A nanobody against an anti-sigma factor antagonist

A leucine on one of the target's helices lay at the heart of this site, approached by both CDR1 and CDR3 of the starting nanobody. The target was an anti-sigma factor antagonist from Eubacteriales. All structures and binding effects described here are computed estimates, and experiments would be needed to confirm them.

Target sequence: MEHVISEYSKDTLTLRVRGEIDHHSAKEVREQADRAICLYRAKEVCLDLSKVEFMDSSGLGLILGRHAKAAELGGRLTVLNPSARVERILTLAGTERLIPIRREKGGEKPKAAKHISQKGRL

Starting nanobody: QVQLQESGGGLVQSGGSLRLSCAASRNIYFLLRAGWYRQAPGNQRELVASITLARITNYVDSVKGRFTISRDIAENTVYLQMNSLNPEDTAVYYCKGLALETRGLEDYWGKGTQVTVSS

The predicted pose of the binder on its target:
Amino acid sequence: MEHVISEYSKDTLTLRVRGEIDHHSAKEVREQADRAICLYRAKEVCLDLSKVEFMDSSGLGLILGRHAKAAELGGRLTVLNPSARVERILTLAGTERLIPIRREKGGEKPKAAKHISQKGRL
Amino acid sequence: QVQLQESGGGLVQSGGSLRLSCAASRNIYFLLRAGWYRQAPGNQRELVASITLARITNYVDSVKGRFTISRDIAENTVYLQMNSLNPEDTAVYYCKGLALETRGLEDYWGKGTQVTVSS
Repeated sequence: MEHVISEYSKDTLTLRVRGEIDHHSAKEVREQADRAICLYRAKEVCLDLSKVEFMDSSGLGLILGRHAKAAELGGRLTVLNPSARVERILTLAGTERLIPIRREKGGEKPKAAKHISQKGRL
Repeated sequence: QVQLQESGGGLVQSGGSLRLSCAASRNIYFLLRAGWYRQAPGNQRELVASITLARITNYVDSVKGRFTISRDIAENTVYLQMNSLNPEDTAVYYCKGLALETRGLEDYWGKGTQVTVSS
């Protein structure tokens, strides 16, 4: 139902995308994102992709379009917490020059890999 | 699958201009990167110019200021405007695209188009 959860605080609009961004979901994600961007007209728009593991060309088009929409309204778009796969796609597309990528400390850092014996499973 | 088709090659006098086009066969695949390579007889195929989806360009030094790469993202078409051509630009020009496919990233090549620059 809701693909995008919007949070607005201190001149920053954060759009948290839920699920995958593909041909089937892109329209709904675009529409929900645009409603929030137009409503708040925030100077900073952060597209949080931390819950997005898969993205096809529809998703890339959505990101580029939201960059343009934010810029049209006087704001700027940043991508937060993309997966390694999504970040690689964005880097190969060269979009980092237009749309910065940031990683926030979301309580998920790589835990030190330890050779800890796991109980009963090998 | 993506198919790349070049056009715009031909014979031109030194100092002349040509515009190459490379059309991708399907609009549902974005070319994350595209480029033009060329190969003269007896030489290795070499990069001439490249462009990303975000339109970040790169050129080999010998064509800077004379060649311009551009793209129309909506039509999945890439262009190479070649001005001030000289005989050393004579080569087969190939389009290359990096496409985002369902199974991952794939490189595609066109069949090439001949550019011949006469003295």

Numbering runs sequentially along each chain, with no antibody scheme. The leucine was target L92, followed by A93 and a loop carrying G94 and R97. Target S57, L60, G61 and L64 formed a neighboring helical patch. Every substitution below was in the nanobody, and each variant was built on and compared with the current lead, initially the starting design.

The first variant was F30A+T52P. In CDR1, F30 lay against target S57, L60 and G61, while T52 in CDR2 hydrogen-bonded to the backbone of A93. Predicted affinity fell, and no reliable bound arrangement emerged. Alanine removes the aromatic surface and proline the hydroxyl, so either loss could have been responsible.

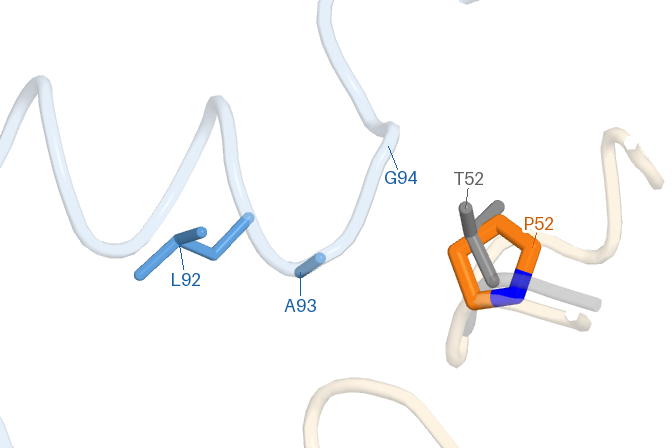
T52P is shown beside target L92, A93 and G94, with the old side chain gray, the new one orange and target residues blue. Each close-up shows one of several predicted models, with close polar atoms joined by dashes; only those that persist from model to model count as bonds in the text.

L32V+I56P altered a CDR1 leucine touching target L92 and A93 and a CDR2 isoleucine resting against G94 and R97. Predicted binding was much weaker, and the nanobody could not be placed with confidence. Valine may have fallen short of the helix, or proline may have distorted CDR2.

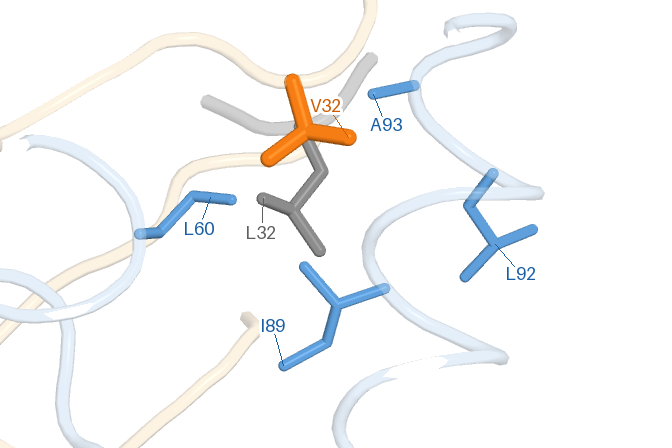
L32V is shown with target L60, I89, L92 and A93.

T52Y+L53Q involved both residues' hydrogen bonds to target A93, the one from L53 running backbone to backbone. The L53 side chain also met L60 and L64. The calculation strongly disfavored the pair and gave no dependable pose. A bulky ring may not fit at 52, and glutamine is a poor partner for leucines.

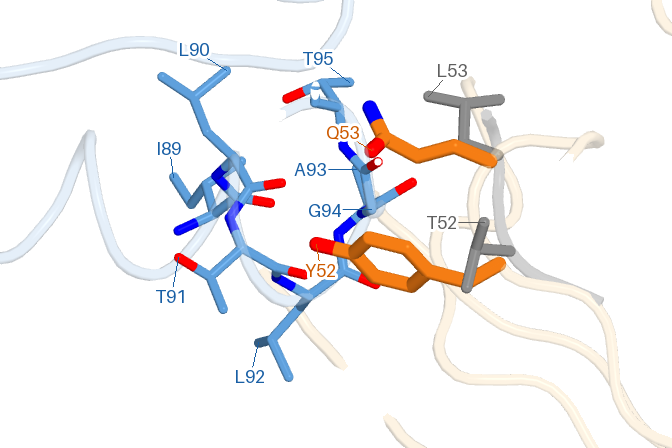
T52Y+L53Q is shown along target I89 to T95.

In F30W+L100Q, the phenylalanine on the target's S57 helix changed together with a CDR3 leucine that contacted D56 and I89. This was expected to hurt binding badly. With the pose uncertain, crowding by tryptophan and the loss of a nonpolar partner for I89 were both plausible causes.

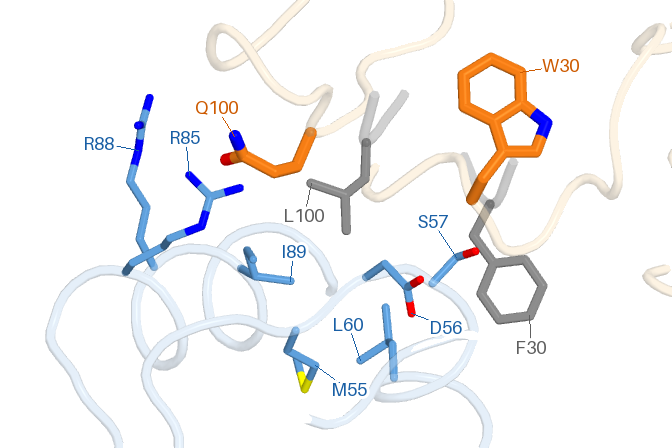
F30W+L100Q is shown near target D56, S57, L60 and I89.

Y29N+N58K replaced residues in CDR1 and CDR2 that had no consistent contact with the target. Predicted affinity rose, making this the current lead. N29 now touched and hydrogen-bonded to target S57, while K58 remained uninvolved. A short amide pairing with the serine was the visible explanation, though the substitutions were not tested separately.

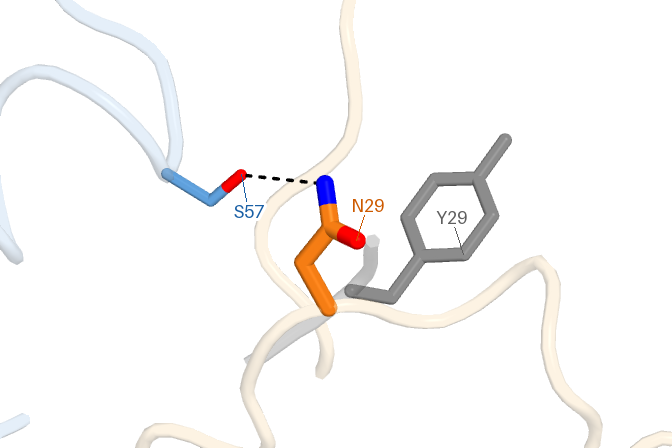
Y29N is shown next to target S57.

Next came L32N+L105I. L32 sat against target L92 and A93, and L105 in CDR3 only grazed R88 and L92. The pair was predicted to impair binding severely, and no trustworthy complex was obtained. Asparagine would put a polar group against nonpolar side chains, although branching at 105 could also have mattered.

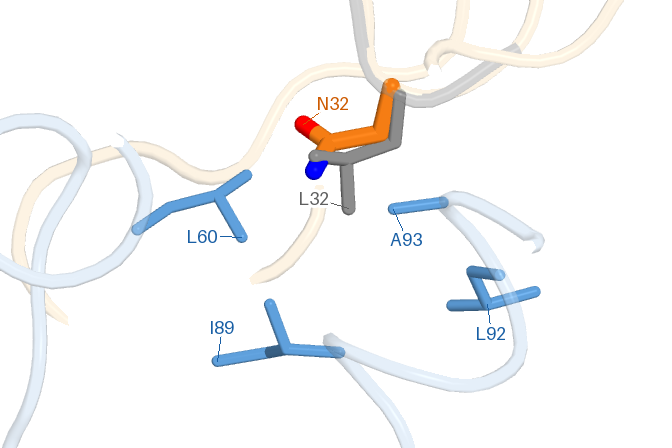
L32N is shown with target L60, I89, L92 and A93.

N29D+F30M changed the lead's two neighbors of target S57, one hydrogen-bonded to it and the other leaning on it. Predicted binding was about the same, so the lead stayed. D29 scarcely reached S57, whereas M30 contacted both S57 and L60. A small nonpolar gain may have offset the lost hydrogen bond.

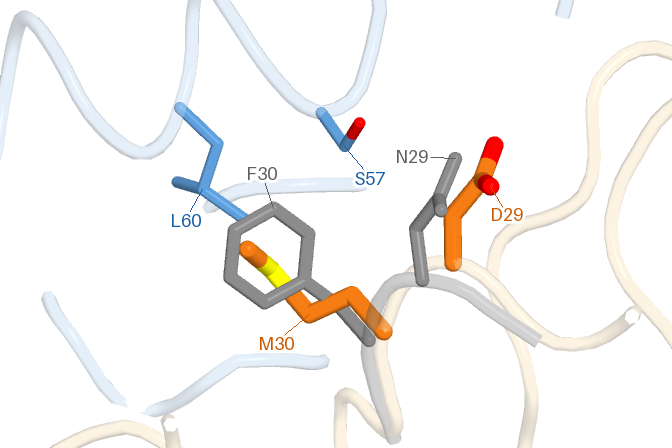
N29D+F30M is shown beside target S57 and L60.

L53P+A54E concerned the CDR2 residues whose backbones hydrogen-bonded to target A93. L53 also touched L60 and L64, and A54 lay against G94 and T95. Predicted affinity dropped sharply, with no well-defined pose. Proline lacks an amide hydrogen and constrains the chain, while glutamate may be too large and charged for so close an approach.

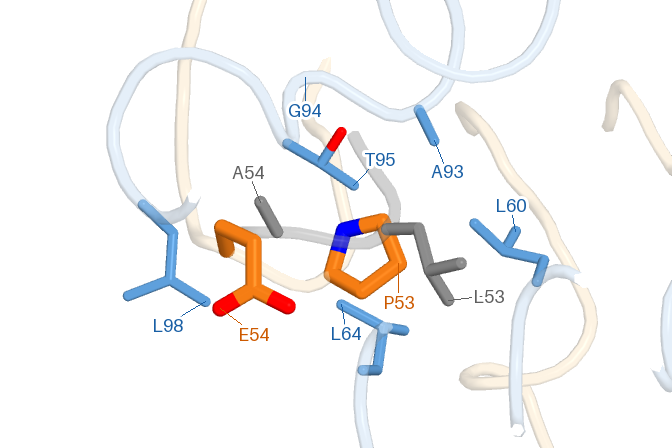
L53P+A54E is shown with target L60, L64, A93, G94 and T95.

F30Y+I56E changed the ring beside target S57 and the isoleucine against G94 and R97. The pair was predicted to improve binding and became the current lead. Y30 spread across S57, L60, G61 and L64, and E56 formed a salt bridge with R97. Broader coverage of the helix and complementary charge could each have contributed.

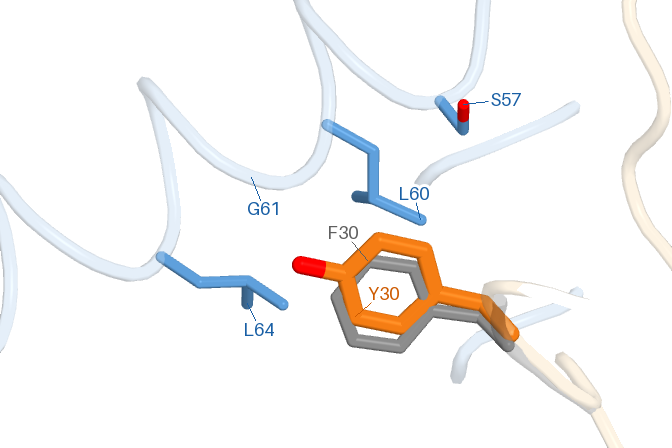
F30Y is shown against target S57, L60, G61 and L64.

In L53F+L105Y, the first leucine contacted and backbone-bonded to target A93, and the second brushed R88, L92 and K119. Predicted binding was weaker, and the lead was kept. F53 retained the backbone bond and reached L60 and L64, while Y105 hydrogen-bonded to R88 and engaged Q118 to G120 in the target's tail. However, nanobody N29 lost its bond to S57 and Y30 left L60 and G61, suggesting that the larger rings gained contacts at CDR1's expense.

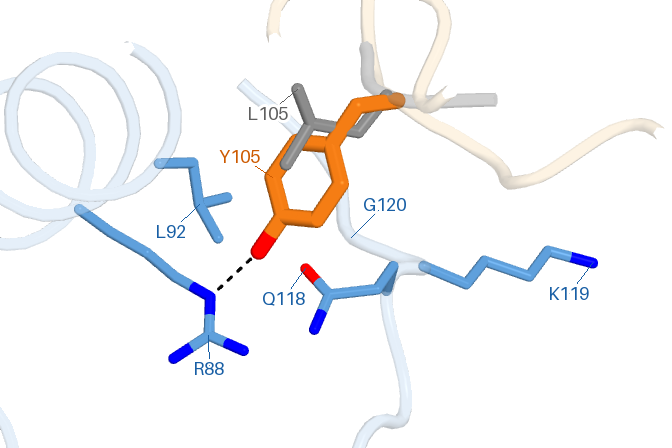
L105Y is shown with target R88, L92, Q118, K119 and G120.

R103T+L105V shortened two CDR3 residues with only glancing contacts, R103 to target G120 and L105 to R88, L92 and K119. The calculation favored this variant, which became the current lead. T103 lay against F54 and made a backbone hydrogen bond to R85, and V105 just brushed L92. Nanobody T102 gained a main-chain bond with S57, although Y30 lost G61. Smaller side chains probably let CDR3 settle closer.

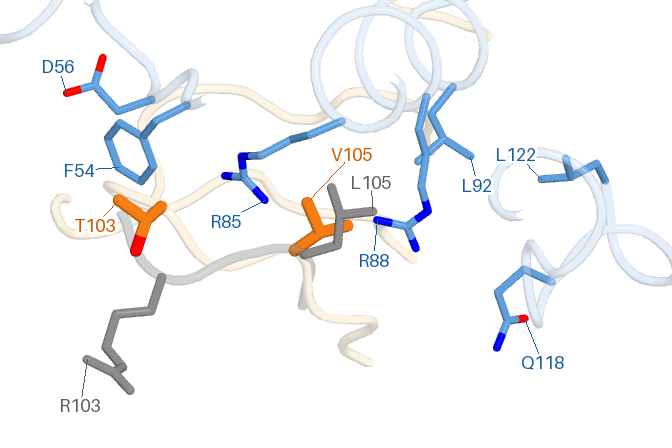
R103T+L105V is shown near target F54, R85, R88 and L92.

E56H+T102R replaced the salt-bridge partner of target R97 and the threonine backbone-bonded to S57. Predicted affinity was essentially unchanged, and neither substitution was kept. H56 made no lasting contact, but R102 preserved the backbone bond, hydrogen-bonded to target H23 and formed a salt bridge with target D56. One ion pair may simply have replaced another.

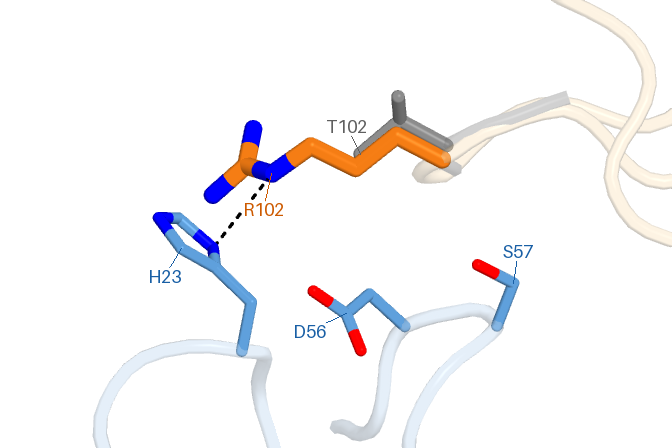
T102R is shown with target H23, D56 and S57.

For Y30S+V105N, the starting contacts were tyrosine on target S57 and L60 and valine lightly touching L92. The pair was expected to hurt binding greatly. S30 hardly met S57, and N105 still only grazed L92. Nanobody L100 lost S57 and L60 and R33 lost its bond to T91, despite some CDR2 gains. Removing the ring probably left the helical patch poorly covered, though the asparagine may have shared the blame.

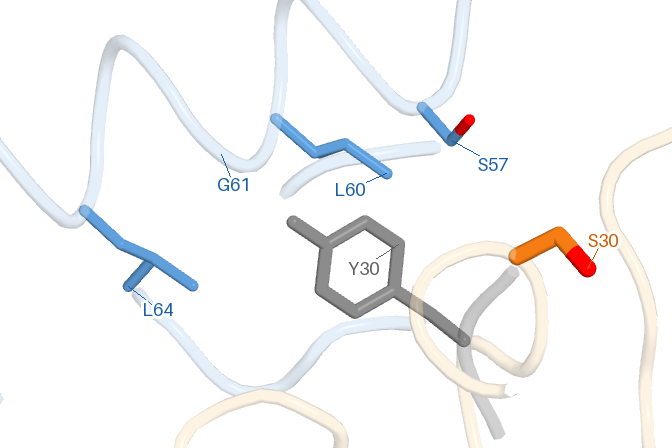
Y30S is shown beside target S57, L60, G61 and L64.

E56L+K96R changed the glutamate paired with target R97 and a CDR3 lysine with no steady contact. The calculation saw little difference in binding, so the lead stood. L56 rested on G94, and R96 and the nanobody framework picked up the target's tail, while T102 and T103 lost their hydrogen bonds. The salt bridge seemed replaceable, at least alongside other gains.

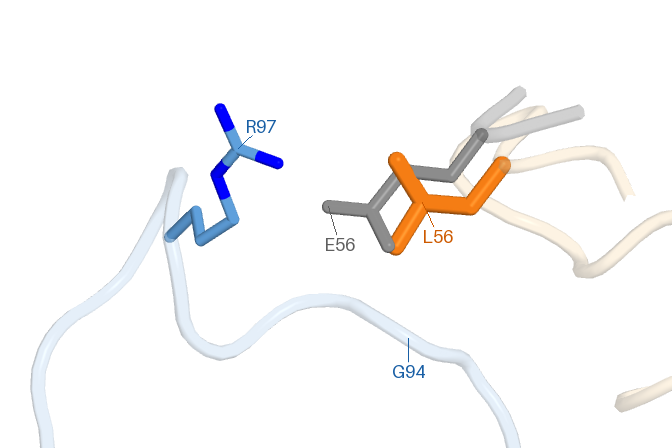
E56L is shown with target G94 and R97.

R33I+E56I paired a reversion of that glutamate with a change to CDR1's R33, which hydrogen-bonded to the backbone of target T91 and L92 and touched L92 and L122. Predicted affinity declined. I33 kept the nonpolar contacts without the hydrogen bonds, I56 returned to G94 and R97, and T102 lost its bond to S57. Since other replacements at 56 had been tolerated, losing arginine's grip on the carbonyls near the helix end was the likelier cause.

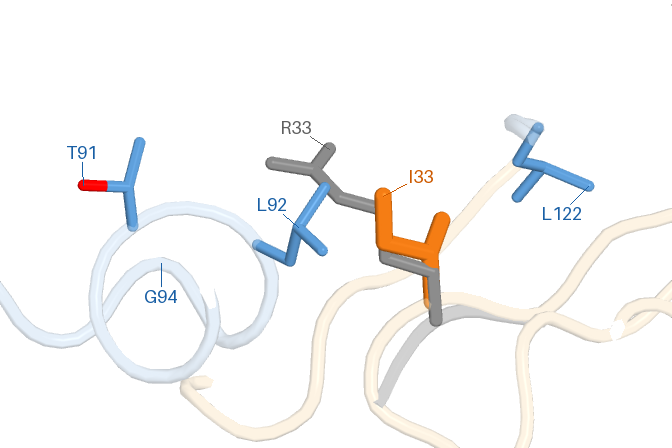
R33I is shown with target T91, L92, G94 and L122.

N29Q+L32I made conservative changes to the asparagine bonded to target S57 and the leucine against L92 and A93. Predicted binding was far weaker. Both new residues kept the same partners, so their own contacts did not explain it. Nanobody R33 did lose its T91 bond and its side-chain contact with L92, hinting that a longer amide or an earlier branch point had shifted CDR1.

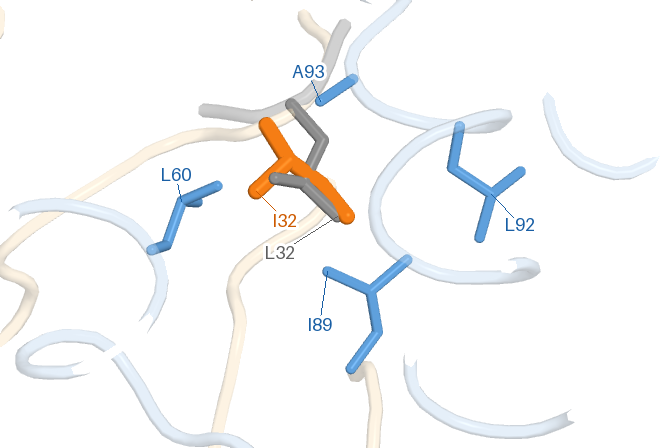
L32I is shown with target L60, I89, L92 and A93.

In L32F+L100E, one leucine met target L92 and A93, and the other lay across S57, L60 and I89. The calculation heavily disfavored the variant and found no convincing pose. Phenylalanine may have overfilled its space, and glutamate would bring a charge onto a largely nonpolar surface.

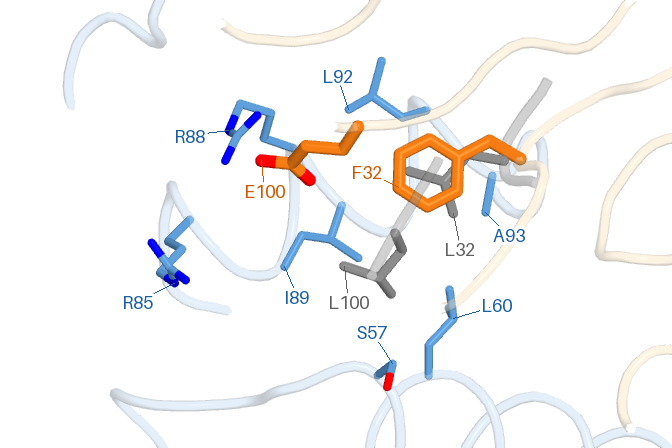
L32F+L100E is shown near target S57, L60, I89, L92 and A93.

Y30M+D107E changed the tyrosine on target S57 and L60 and a CDR3 aspartate without stable target contacts. This was predicted to impair binding. M30 kept both partners and E107 made none, but nanobody L100 slipped away from S57 and L60. The ring may have supported its neighbors better than methionine could, although an indirect effect of E107 was possible.

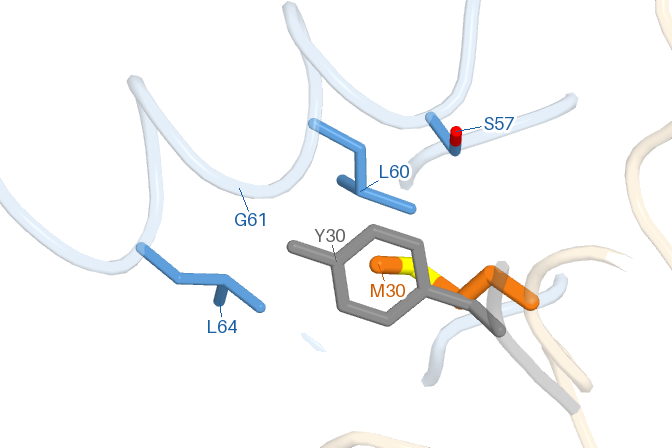
Y30M is shown against target S57, L60, G61 and L64.

The best design overall was therefore Y29N+F30Y+I56E+N58K+R103T+L105V, with a confidently modelled interface and much stronger predicted binding than the start.

Final nanobody: QVQLQESGGGLVQSGGSLRLSCAASRNINYLLRAGWYRQAPGNQRELVASITLARETKYVDSVKGRFTISRDIAENTVYLQMNSLNPEDTAVYYCKGLALETTGVEDYWGKGTQVTVSS

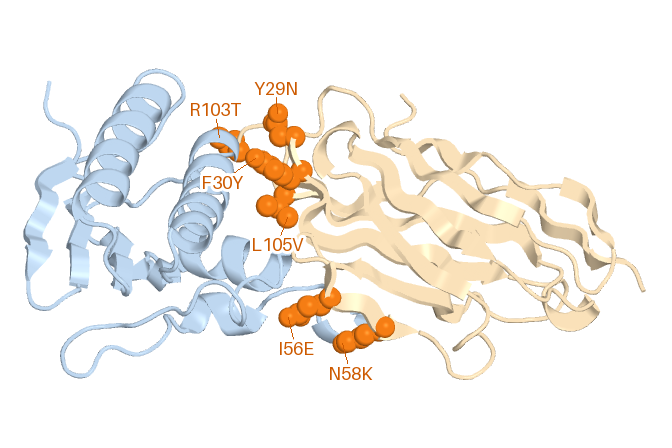
The final complex is shown with the target pale blue, the nanobody pale orange and side chains that differ from the start as orange spheres.

Substitutions always came in pairs, so preferences at single positions remain inferences. The predictions favored a nonpolar core, with nanobody L32 and L98 against target L92, L53 by L64 and A93, and L100 across L60 and I89. Around it they favored hydrogen bonds to the target's backbone, from R33 to T91 and L92, from the main chain of L53 and A54 to A93, and from that of T102 to S57. Asparagine at 29 and tyrosine at 30 suited the S57 helix, and compact residues at 103 and 105 suited CDR3. Glutamate at 56 complemented R97 but appeared optional.

The calculations argued against proline in CDR2, polar or charged replacements at 53 and 100, a small residue at 30 and loss of R33. Every variant that replaced L32, even with isoleucine, was strongly disfavored. Extra contacts with the target's tail brought no predicted gain when contacts on the main site were given up.